The target is a streptococcal protein of the DUF6429 family, or possibly one domain of it: MVKRSAEQAQLDLTLALMYLNRFRERLPKSWGDVKAPYQSWKDYDFDVINQLDEDALIYQSSHRAKYITLTEDGIARAKAILSELEIEDFDF

The starting binder is a nanobody: QVQLVESGGALVQPGGSLRLSCAASGFTLRGYLVRWYRQAPGKEREWVAGMYVGYSEPSYEDSVKGRFTISRDDARNTVYLQMNSLKPEDTAVYYCNVDTPGDYWGQGTQVTVSS

Computed backbone of the complex, before any changes:
């Protein structure tokens, strides 16, 4: 198995942490039983956040926002990383 | 100009399947809340299913869970509603809705489940 670079590991591990620390807003029931996107607090290196955003694994609405939004692709990638590390996934 | 067009409605026997399409033009569906509604004759429009395209997992009204599935084709800018194990109670006009500035609706597609 080929080892990933330290740079790629930083991106992957940060994304996995964002997923593990995810939260979601409660939406009005009048909208139907729709699920809000998952979000995570923006407590990481700017270069890492910007790269994950450029890769469409997360979305940041502005540099001033206190959180990012996980995309569907970001969630899928994070789950693949958790599986590789044998870390149990969970739902709220 | 923003436009949503539903298609795929048909007459089908109980237990059958249909796939509805909601094709968007004038904007890209990815990033928006897409919802399916239905309205049977003499009844109020009811929410069936929805998702934030590209962000969240789909959600379904209890009576359709396990039978209906949202999917999409980003290249065609289209969201689908796969409807399996159809029942007479599913007979309705089905609408797609996008909750963007302007709250857009399609014209609807008729689904009839009958022997």
């Amino acid at each position: 198995m080929v080892k990933r670079s330290a740079e790629q590991a930083q991106l992957d591990l940060t994304l996995a942490l964002m997923y593990l620390n995810r939260f979601r807003e409660r939406l009005p029931k009048s909208w139907g039983d729709v699920k809000a996107p998952y979000q995570s607090w923006k407590d990481y290196d700017f270069d890492v956040i910007n790269q994950l955003d450029e890769d469409a694994l997360i979305y940041q609405s502005s540099h001033r926002a206190k959180y990012i939004t996980l995309t569907e692709d970001g969630i899928a990638r994070a789950k693949a990383i958790l599986s590789e590390l044998e870390i149990e996934d969970f739902d709220f | 100009q923003v436009q949503l067009v539903e298609s795929g409605g048909a007459l089908v026997q109980p237990g059958g399947s249909l796939r509805l399409s909601c094709a968007a033009s004038g904007f890209t569906l990815r990033g928006y809340l897409v919802r399916w509604y239905r309205q049977a004759p003499g009844k109020e429009r009811e929410w069936v299913a929805g998702m934030y395209v590209g962000y969240s997992e789909p959600s379904y009204e209890d009576s359709v869970k396990g039978r209906f599935t949202i999917s999409r084709d980003d290249a065609r800018n289209t969201v689908y509603l796969q409807m399996n194990s159809l029942k007479p109670e599913d007979t309705a006009v089905y609408y797609c809705n996008v909750d963007t500035p302007g709250d857009y609706w399609g014209q609807g597609t008729q689904v009839t489940v009958s022997s």

Residues are numbered sequentially along each chain, without an antibody numbering scheme. All structures and binding effects here are computed predictions, and none comes from an experiment.

The site centres on the target's loop from G32 to P37, with R24, L27, W31, Y59 and T69 to E72 around it. The nanobody meets it through L33 and R35 in CDR1, much of CDR2, and two framework residues: W47 rests on the target's G32, D33 and V34, and R72 forms a salt bridge with the target's E72.

## Round 1: R30→Y

The CDR1 mutation R30→Y makes predicted binding stronger. Arginine only grazes the target's T71 and D73, and tyrosine grazes T71 alone, so the contacts do not explain the gain. Y30 is carried forward.

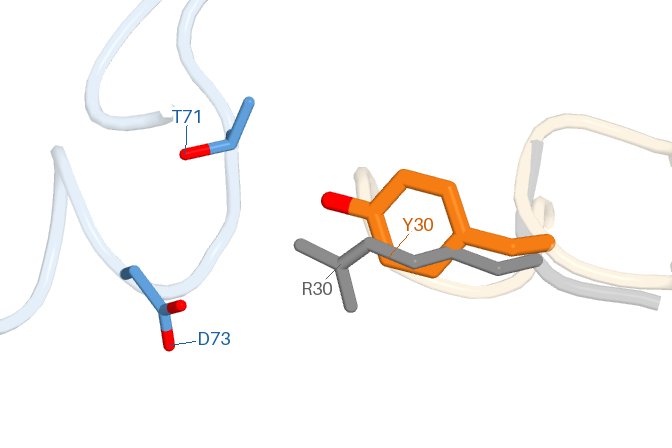
R30→Y near the target's T71 and D73, with the old side chain in gray, the new one in orange and target residues in blue. These views use one predicted model apiece and draw its polar contacts as dashes; a bond that most other predictions lack is treated as absent in the text.

## Round 2: Y55→H

With Y55→H in CDR2, predicted binding is much weaker than for the best design so far. The tyrosine lies against the target's P37, Y59, T69 and T71, whereas the variant has no reliable placement. Histidine's smaller, more polar ring probably covers this patch poorly, and Y55 stays.

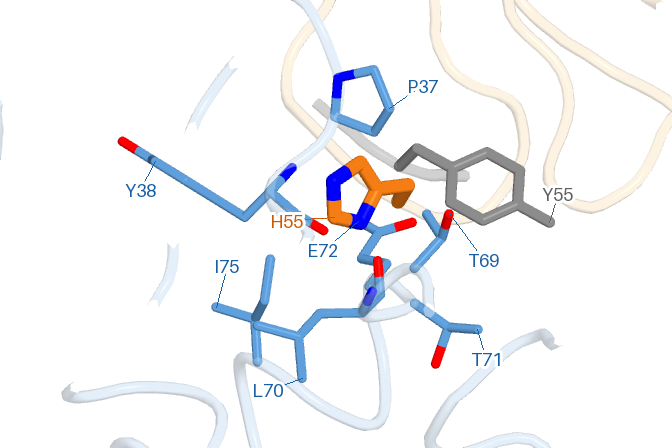
Y55→H beside the target's P37, T69 and T71.

## Round 3: L33→F and S59→K

Combining L33→F in CDR1 with S59→K in CDR2 greatly weakens predicted binding. The leucine sits against the target's V34, and the serine hydrogen-bonds to the backbone of the target's D33. Both replacements are larger and might crowd the loop, but the variant's pose is uncertain and the two effects cannot be separated. Neither is kept.

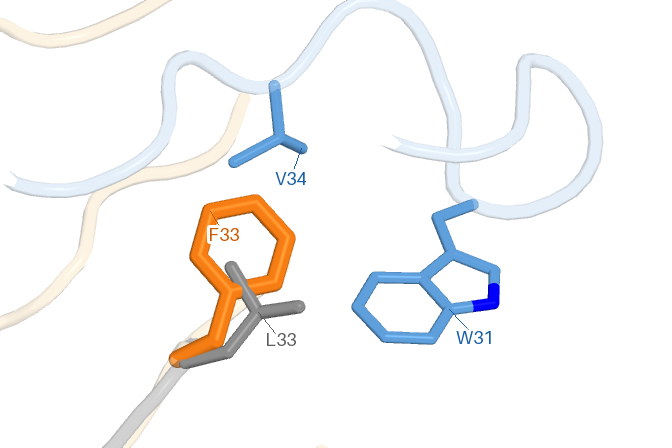
L33→F near the target's W31 and V34, overlaid on the earlier pose.

## Round 4: G50→V

Predicted binding falls sharply with G50→V in CDR2. The glycine just brushes the target's V34, and the valine variant cannot be placed with confidence. A branched side chain may take up room that the target's loop needs, so G50 remains.

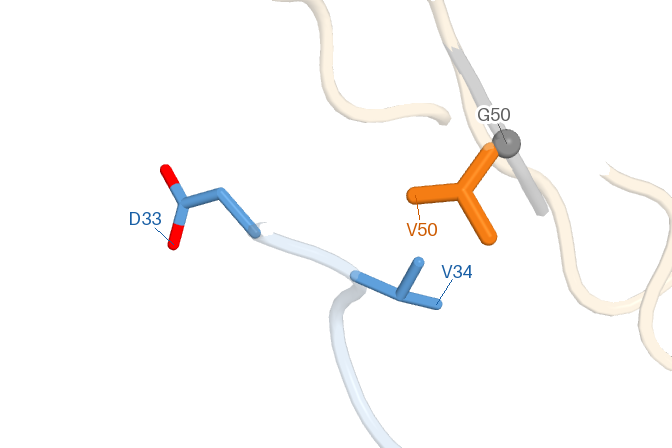
G50→V near the target's D33 and V34, overlaid on the earlier pose.

## Round 5: L33→R

L33→R also gives much weaker predicted binding. Leucine offers the target's V34 a compact nonpolar partner, while arginine brings a long, charged chain and yields no dependable pose. Either its size or its charge could be responsible. The leucine is retained.

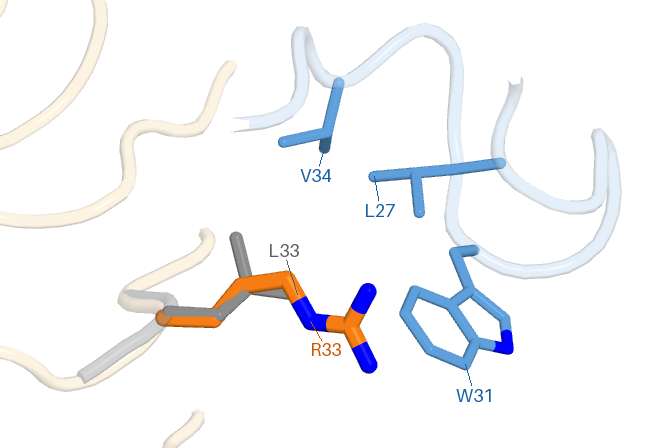
L33→R near the target's L27, W31 and V34, overlaid on the earlier pose.

## Round 6: R35→N

After R35→N in CDR1, predicted binding is far weaker, and the mutation is dropped. The arginine hydrogen-bonds to the backbone of the target's W31 and leans on W31 and V34. Asparagine can also donate hydrogen bonds, but it probably cannot reach as far, and no convincing complex emerges.

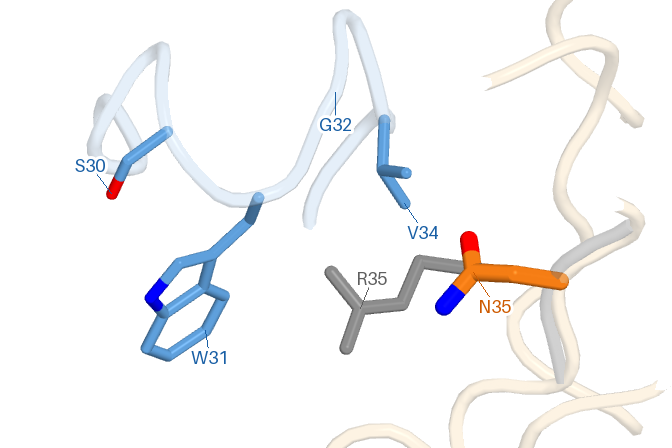
R35→N near the target's W31, G32 and V34, overlaid on the earlier pose.

## Round 7: Y55→G

Y55→G leaves predicted binding much weaker. It deletes the ring that covers the target's P37, Y59, T69 and T71, and the binder's position becomes uncertain. Together with the histidine result, this suggests that the patch needs tyrosine's broad surface. Y55 stays.

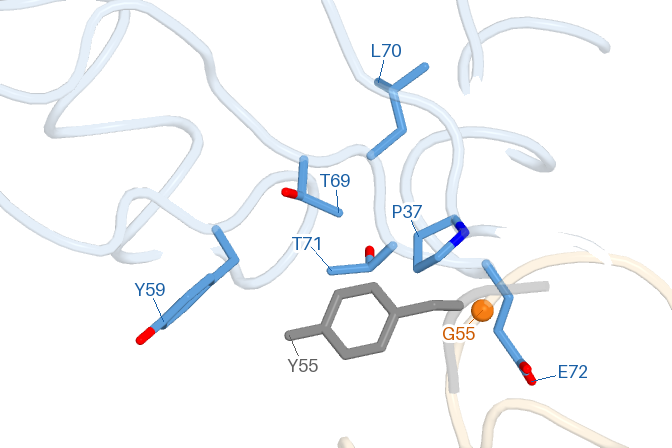
Y55→G near the target's P37, Y59, T69 and T71, overlaid on the earlier pose.

## Round 8: Y52→G

The CDR2 mutation Y52→G sharply weakens predicted binding and is set aside. In the best design so far, this tyrosine nestles against the target's V34, A36 and P37, all nonpolar. Glycine presumably leaves a gap there, and the variant has no trustworthy pose.

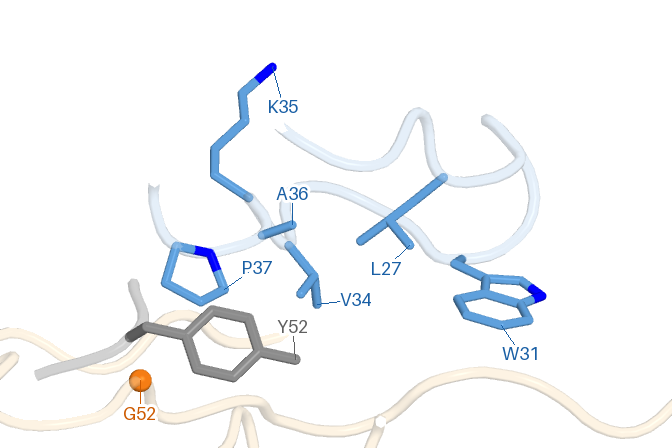
Y52→G beside the target's V34, A36 and P37.

## Round 9: Y52→D

Predicted binding is again far weaker with Y52→D. Aspartate would put a small, charged group against the target's V34, A36 and P37, and the complex cannot be modelled reliably. Glycine and aspartate both lack the ring, which points to nonpolar bulk as the need here. The tyrosine remains.

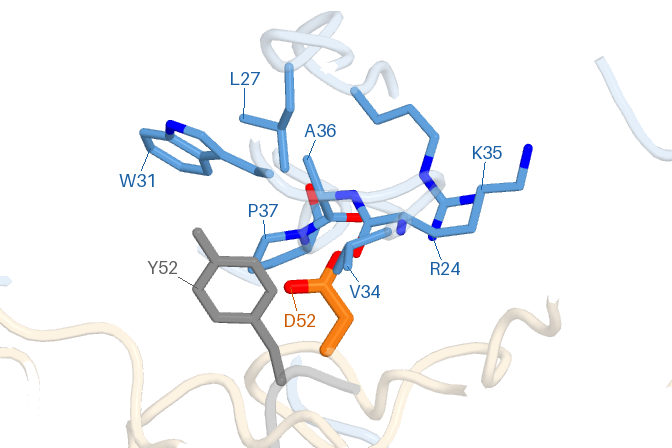
Y52→D near the target's V34, A36 and P37, overlaid on the earlier pose.

## Round 10: L33→Y

L33→Y brings a large drop in predicted binding. Leucine's fit against the target's V34 gives way to an uncertain pose. Every replacement tried here is larger than leucine, so limited space is a plausible common cause, although phenylalanine was never tried alone. L33 stays.

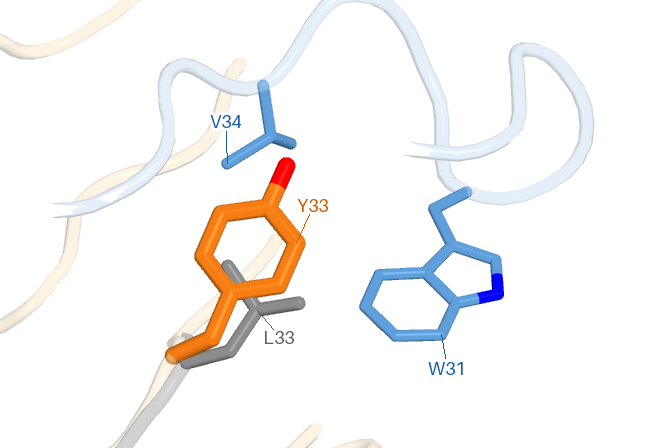
L33→Y near the target's W31 and V34, overlaid on the earlier pose.

## Round 11: E57→D

With E57→D in CDR2, predicted binding becomes much weaker. Glutamate forms a salt bridge with the target's R24 and rests against its K35. Aspartate holds no lasting contact with the target, and the binder's neighbouring S56 also stops packing against K35. The charge is the same but the chain is one carbon shorter, so reach appears to matter. E57 is kept.

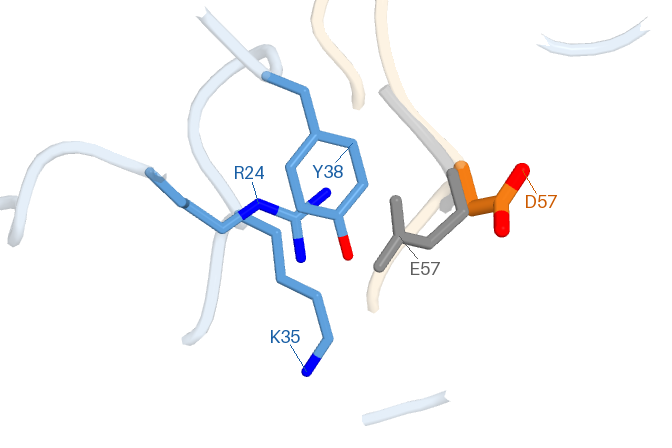
E57→D beside the target's R24 and K35.

## Round 12: D99→F

The CDR3 mutation D99→F strengthens predicted binding. Aspartate makes no consistent contact with the target, while phenylalanine settles against the target's W31. A nonpolar ring suits tryptophan's broad face, and this added contact probably accounts for the gain. The best design so far now carries Y30 and F99.

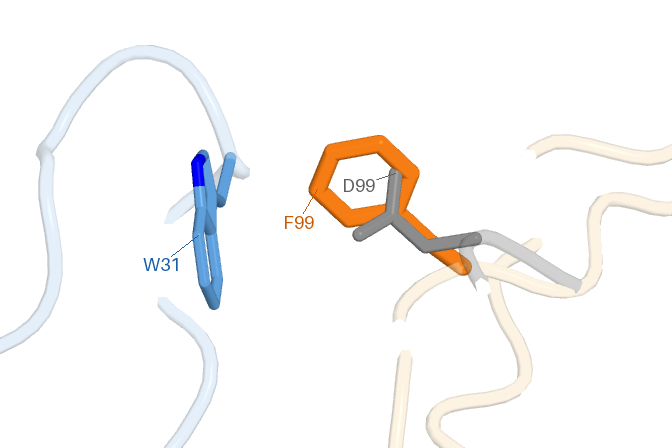
D99→F beside the target's W31.

## Round 13: G54→F and S59→E

Made together in CDR2, G54→F and S59→E give far weaker predicted binding. G54 forms a backbone-to-backbone hydrogen bond with the target's E72, and S59 bonds to the backbone of the target's D33. A ring could obstruct the first approach, and glutamate could be repelled by D33. With no reliable pose and two changes at once, the cause stays open, and both are discarded.

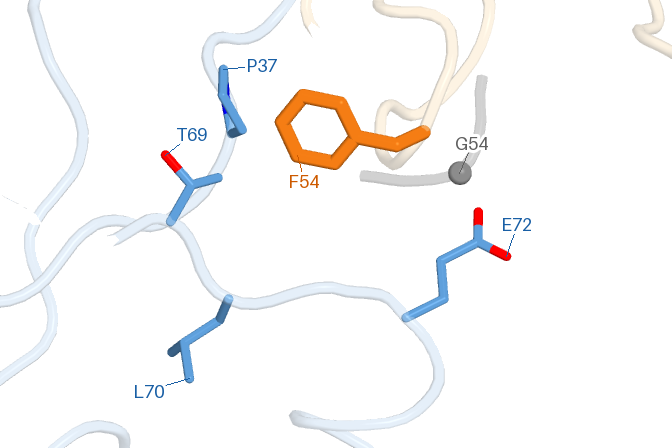
G54→F beside the target's T69, L70 and E72.

## Round 14: Y55→W and S59→I

Predicted binding is much weaker for the pair Y55→W and S59→I, and neither is adopted. The tyrosine at this stage touches the target's P37, Y59, T69, L70 and T71, a surface that the larger tryptophan may not match. Isoleucine, meanwhile, lacks the hydroxyl that serine offers the backbone of the target's D33. Either change could explain why no clear pose appears.

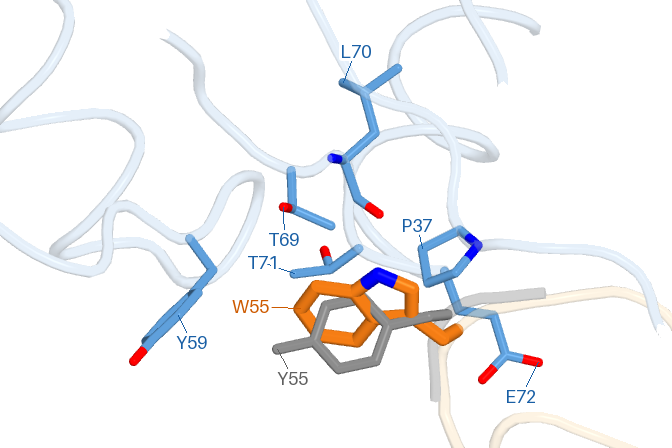
Y55→W near the target's P37, Y59 and T69 to E72, overlaid on the earlier pose.

## Round 15: G50→N

G50→N weakens predicted binding by a wide margin. Glycine's light touch on the target's V34 is again replaced by an uncertain pose. Polar asparagine fares like nonpolar valine, which suggests a shortage of space or a backbone shape that needs glycine. G50 stays.

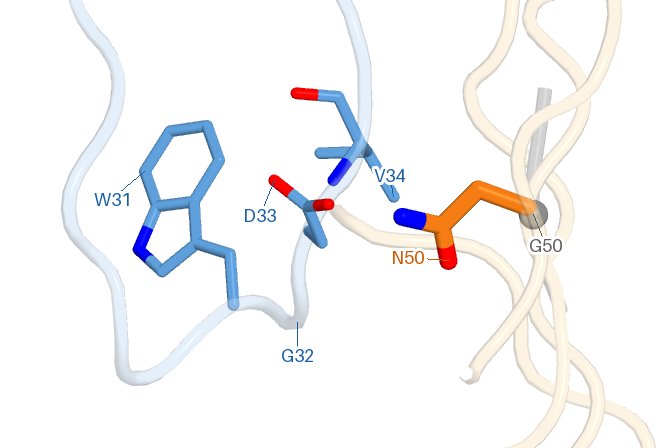
G50→N near the target's W31 to V34, overlaid on the earlier pose.

## Round 16: Y52→F and S56→T

Two CDR2 mutations, Y52→F and S56→T, together make predicted binding stronger. Y52 at this stage contacts the target's A36 and P37, and F52 keeps both while adding L27 and K35. A ring without the hydroxyl may sit more comfortably on this largely nonpolar surface.

S56 packs against the target's K35 and hydrogen-bonds to its backbone. T56 gives up both contacts and rests on the target's P37 instead. Nearby, the binder's E57 trades its packing against K35 for a salt bridge with it. The gain cannot be assigned to either mutation alone, and both join Y30 and F99.

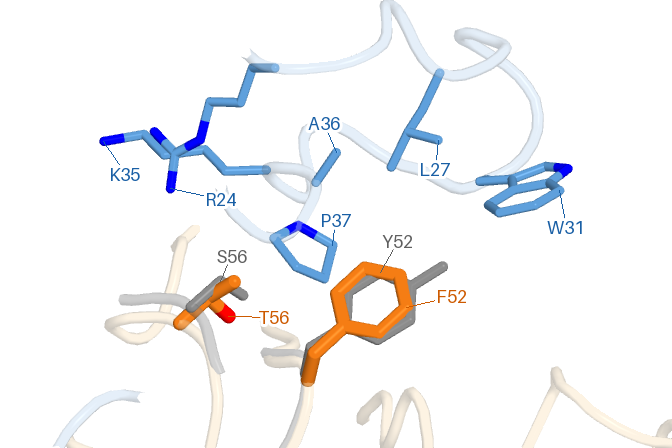
Y52→F and S56→T beside the target's L27, K35, A36 and P37.

## Round 17: R35→K and G54→D

Pairing R35→K with G54→D makes predicted binding far weaker. Lysine keeps the charge but lacks the branched group with which arginine bonds to the backbone of the target's W31. Aspartate adds a side chain and a like charge where glycine bonds to the target's E72. The variant cannot be positioned reliably, neither mutation can be singled out, and both are dropped.

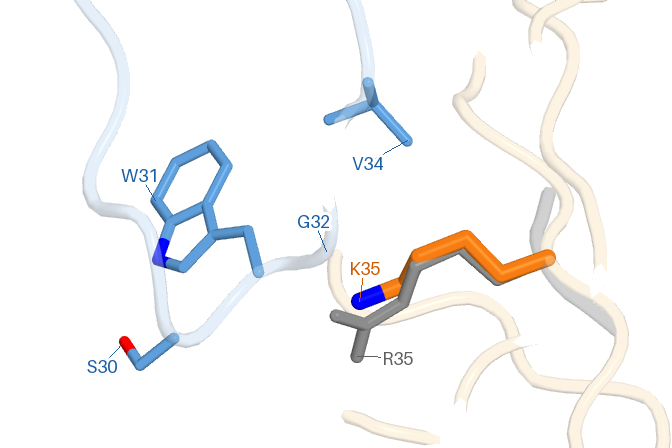
R35→K near the target's W31, G32 and V34, overlaid on the earlier pose.

## Round 18: G54→A

Predicted binding is much weaker with G54→A. Alanine could in principle make glycine's backbone hydrogen bond with the target's E72, yet the variant has no dependable pose. A single methyl group may crowd the contact or disfavor the loop's shape. Either would also fit the paired results with phenylalanine and aspartate. G54 remains.

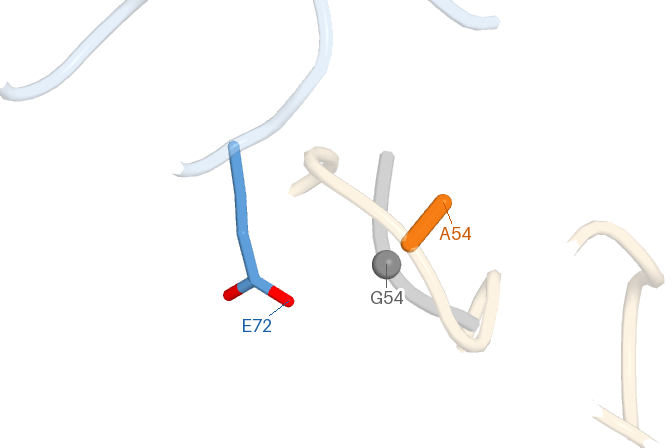
G54→A near the target's E72, overlaid on the earlier pose.

## The resulting design

The best design overall comes from round 16 and carries R30→Y, Y52→F, S56→T and D99→F. Its predicted binding is much stronger than that of the starting nanobody, and its interface is modelled with confidence.

Its sequence is: QVQLVESGGALVQPGGSLRLSCAASGFTLYGYLVRWYRQAPGKEREWVAGMFVGYTEPSYEDSVKGRFTISRDDARNTVYLQMNSLKPEDTAVYYCNVFTPGDYWGQGTQVTVSS

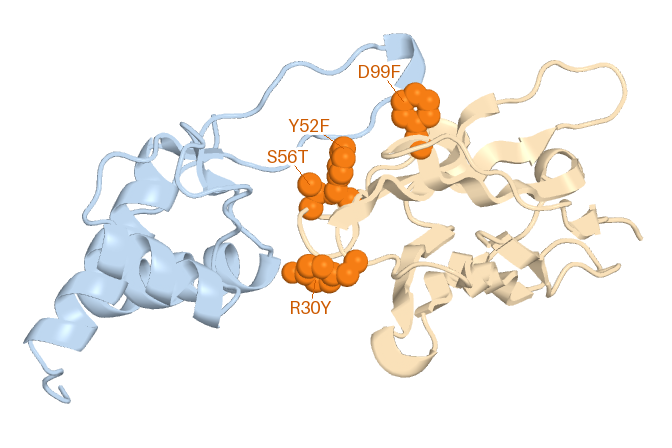
The whole final complex, with the target in pale blue, the binder in pale orange and the side chains that differ from the start as orange spheres.

## What this target wants

The predictions favor a binder that surrounds the target's loop with closely fitted, largely nonpolar side chains. F52 covers the target's L27 and K35 to P37, Y55 spans P37, Y59 and T69 to T71, and F99 meets W31. The binder's L33 and the unvaried W47 rest on the target's V34. Tyrosine is preferred to arginine at binder position 30 for reasons the contacts leave unclear, and T56 is supported only in combination with F52.

Polar contacts appear to depend on reach. The predictions favor arginine at binder position 35 for the backbone of the target's W31, and glutamate at 57 for the target's R24 and K35. The binder's R72, never varied, pairs with the target's E72. Its S59 bonds to the backbone of the target's D33 and is sensible to keep, though it was only ever changed alongside another mutation.

The changes to avoid, by these predictions, are adding side chains at the binder's G50 or G54, enlarging L33, removing the ring at 52, shrinking Y55, and shortening R35 or E57.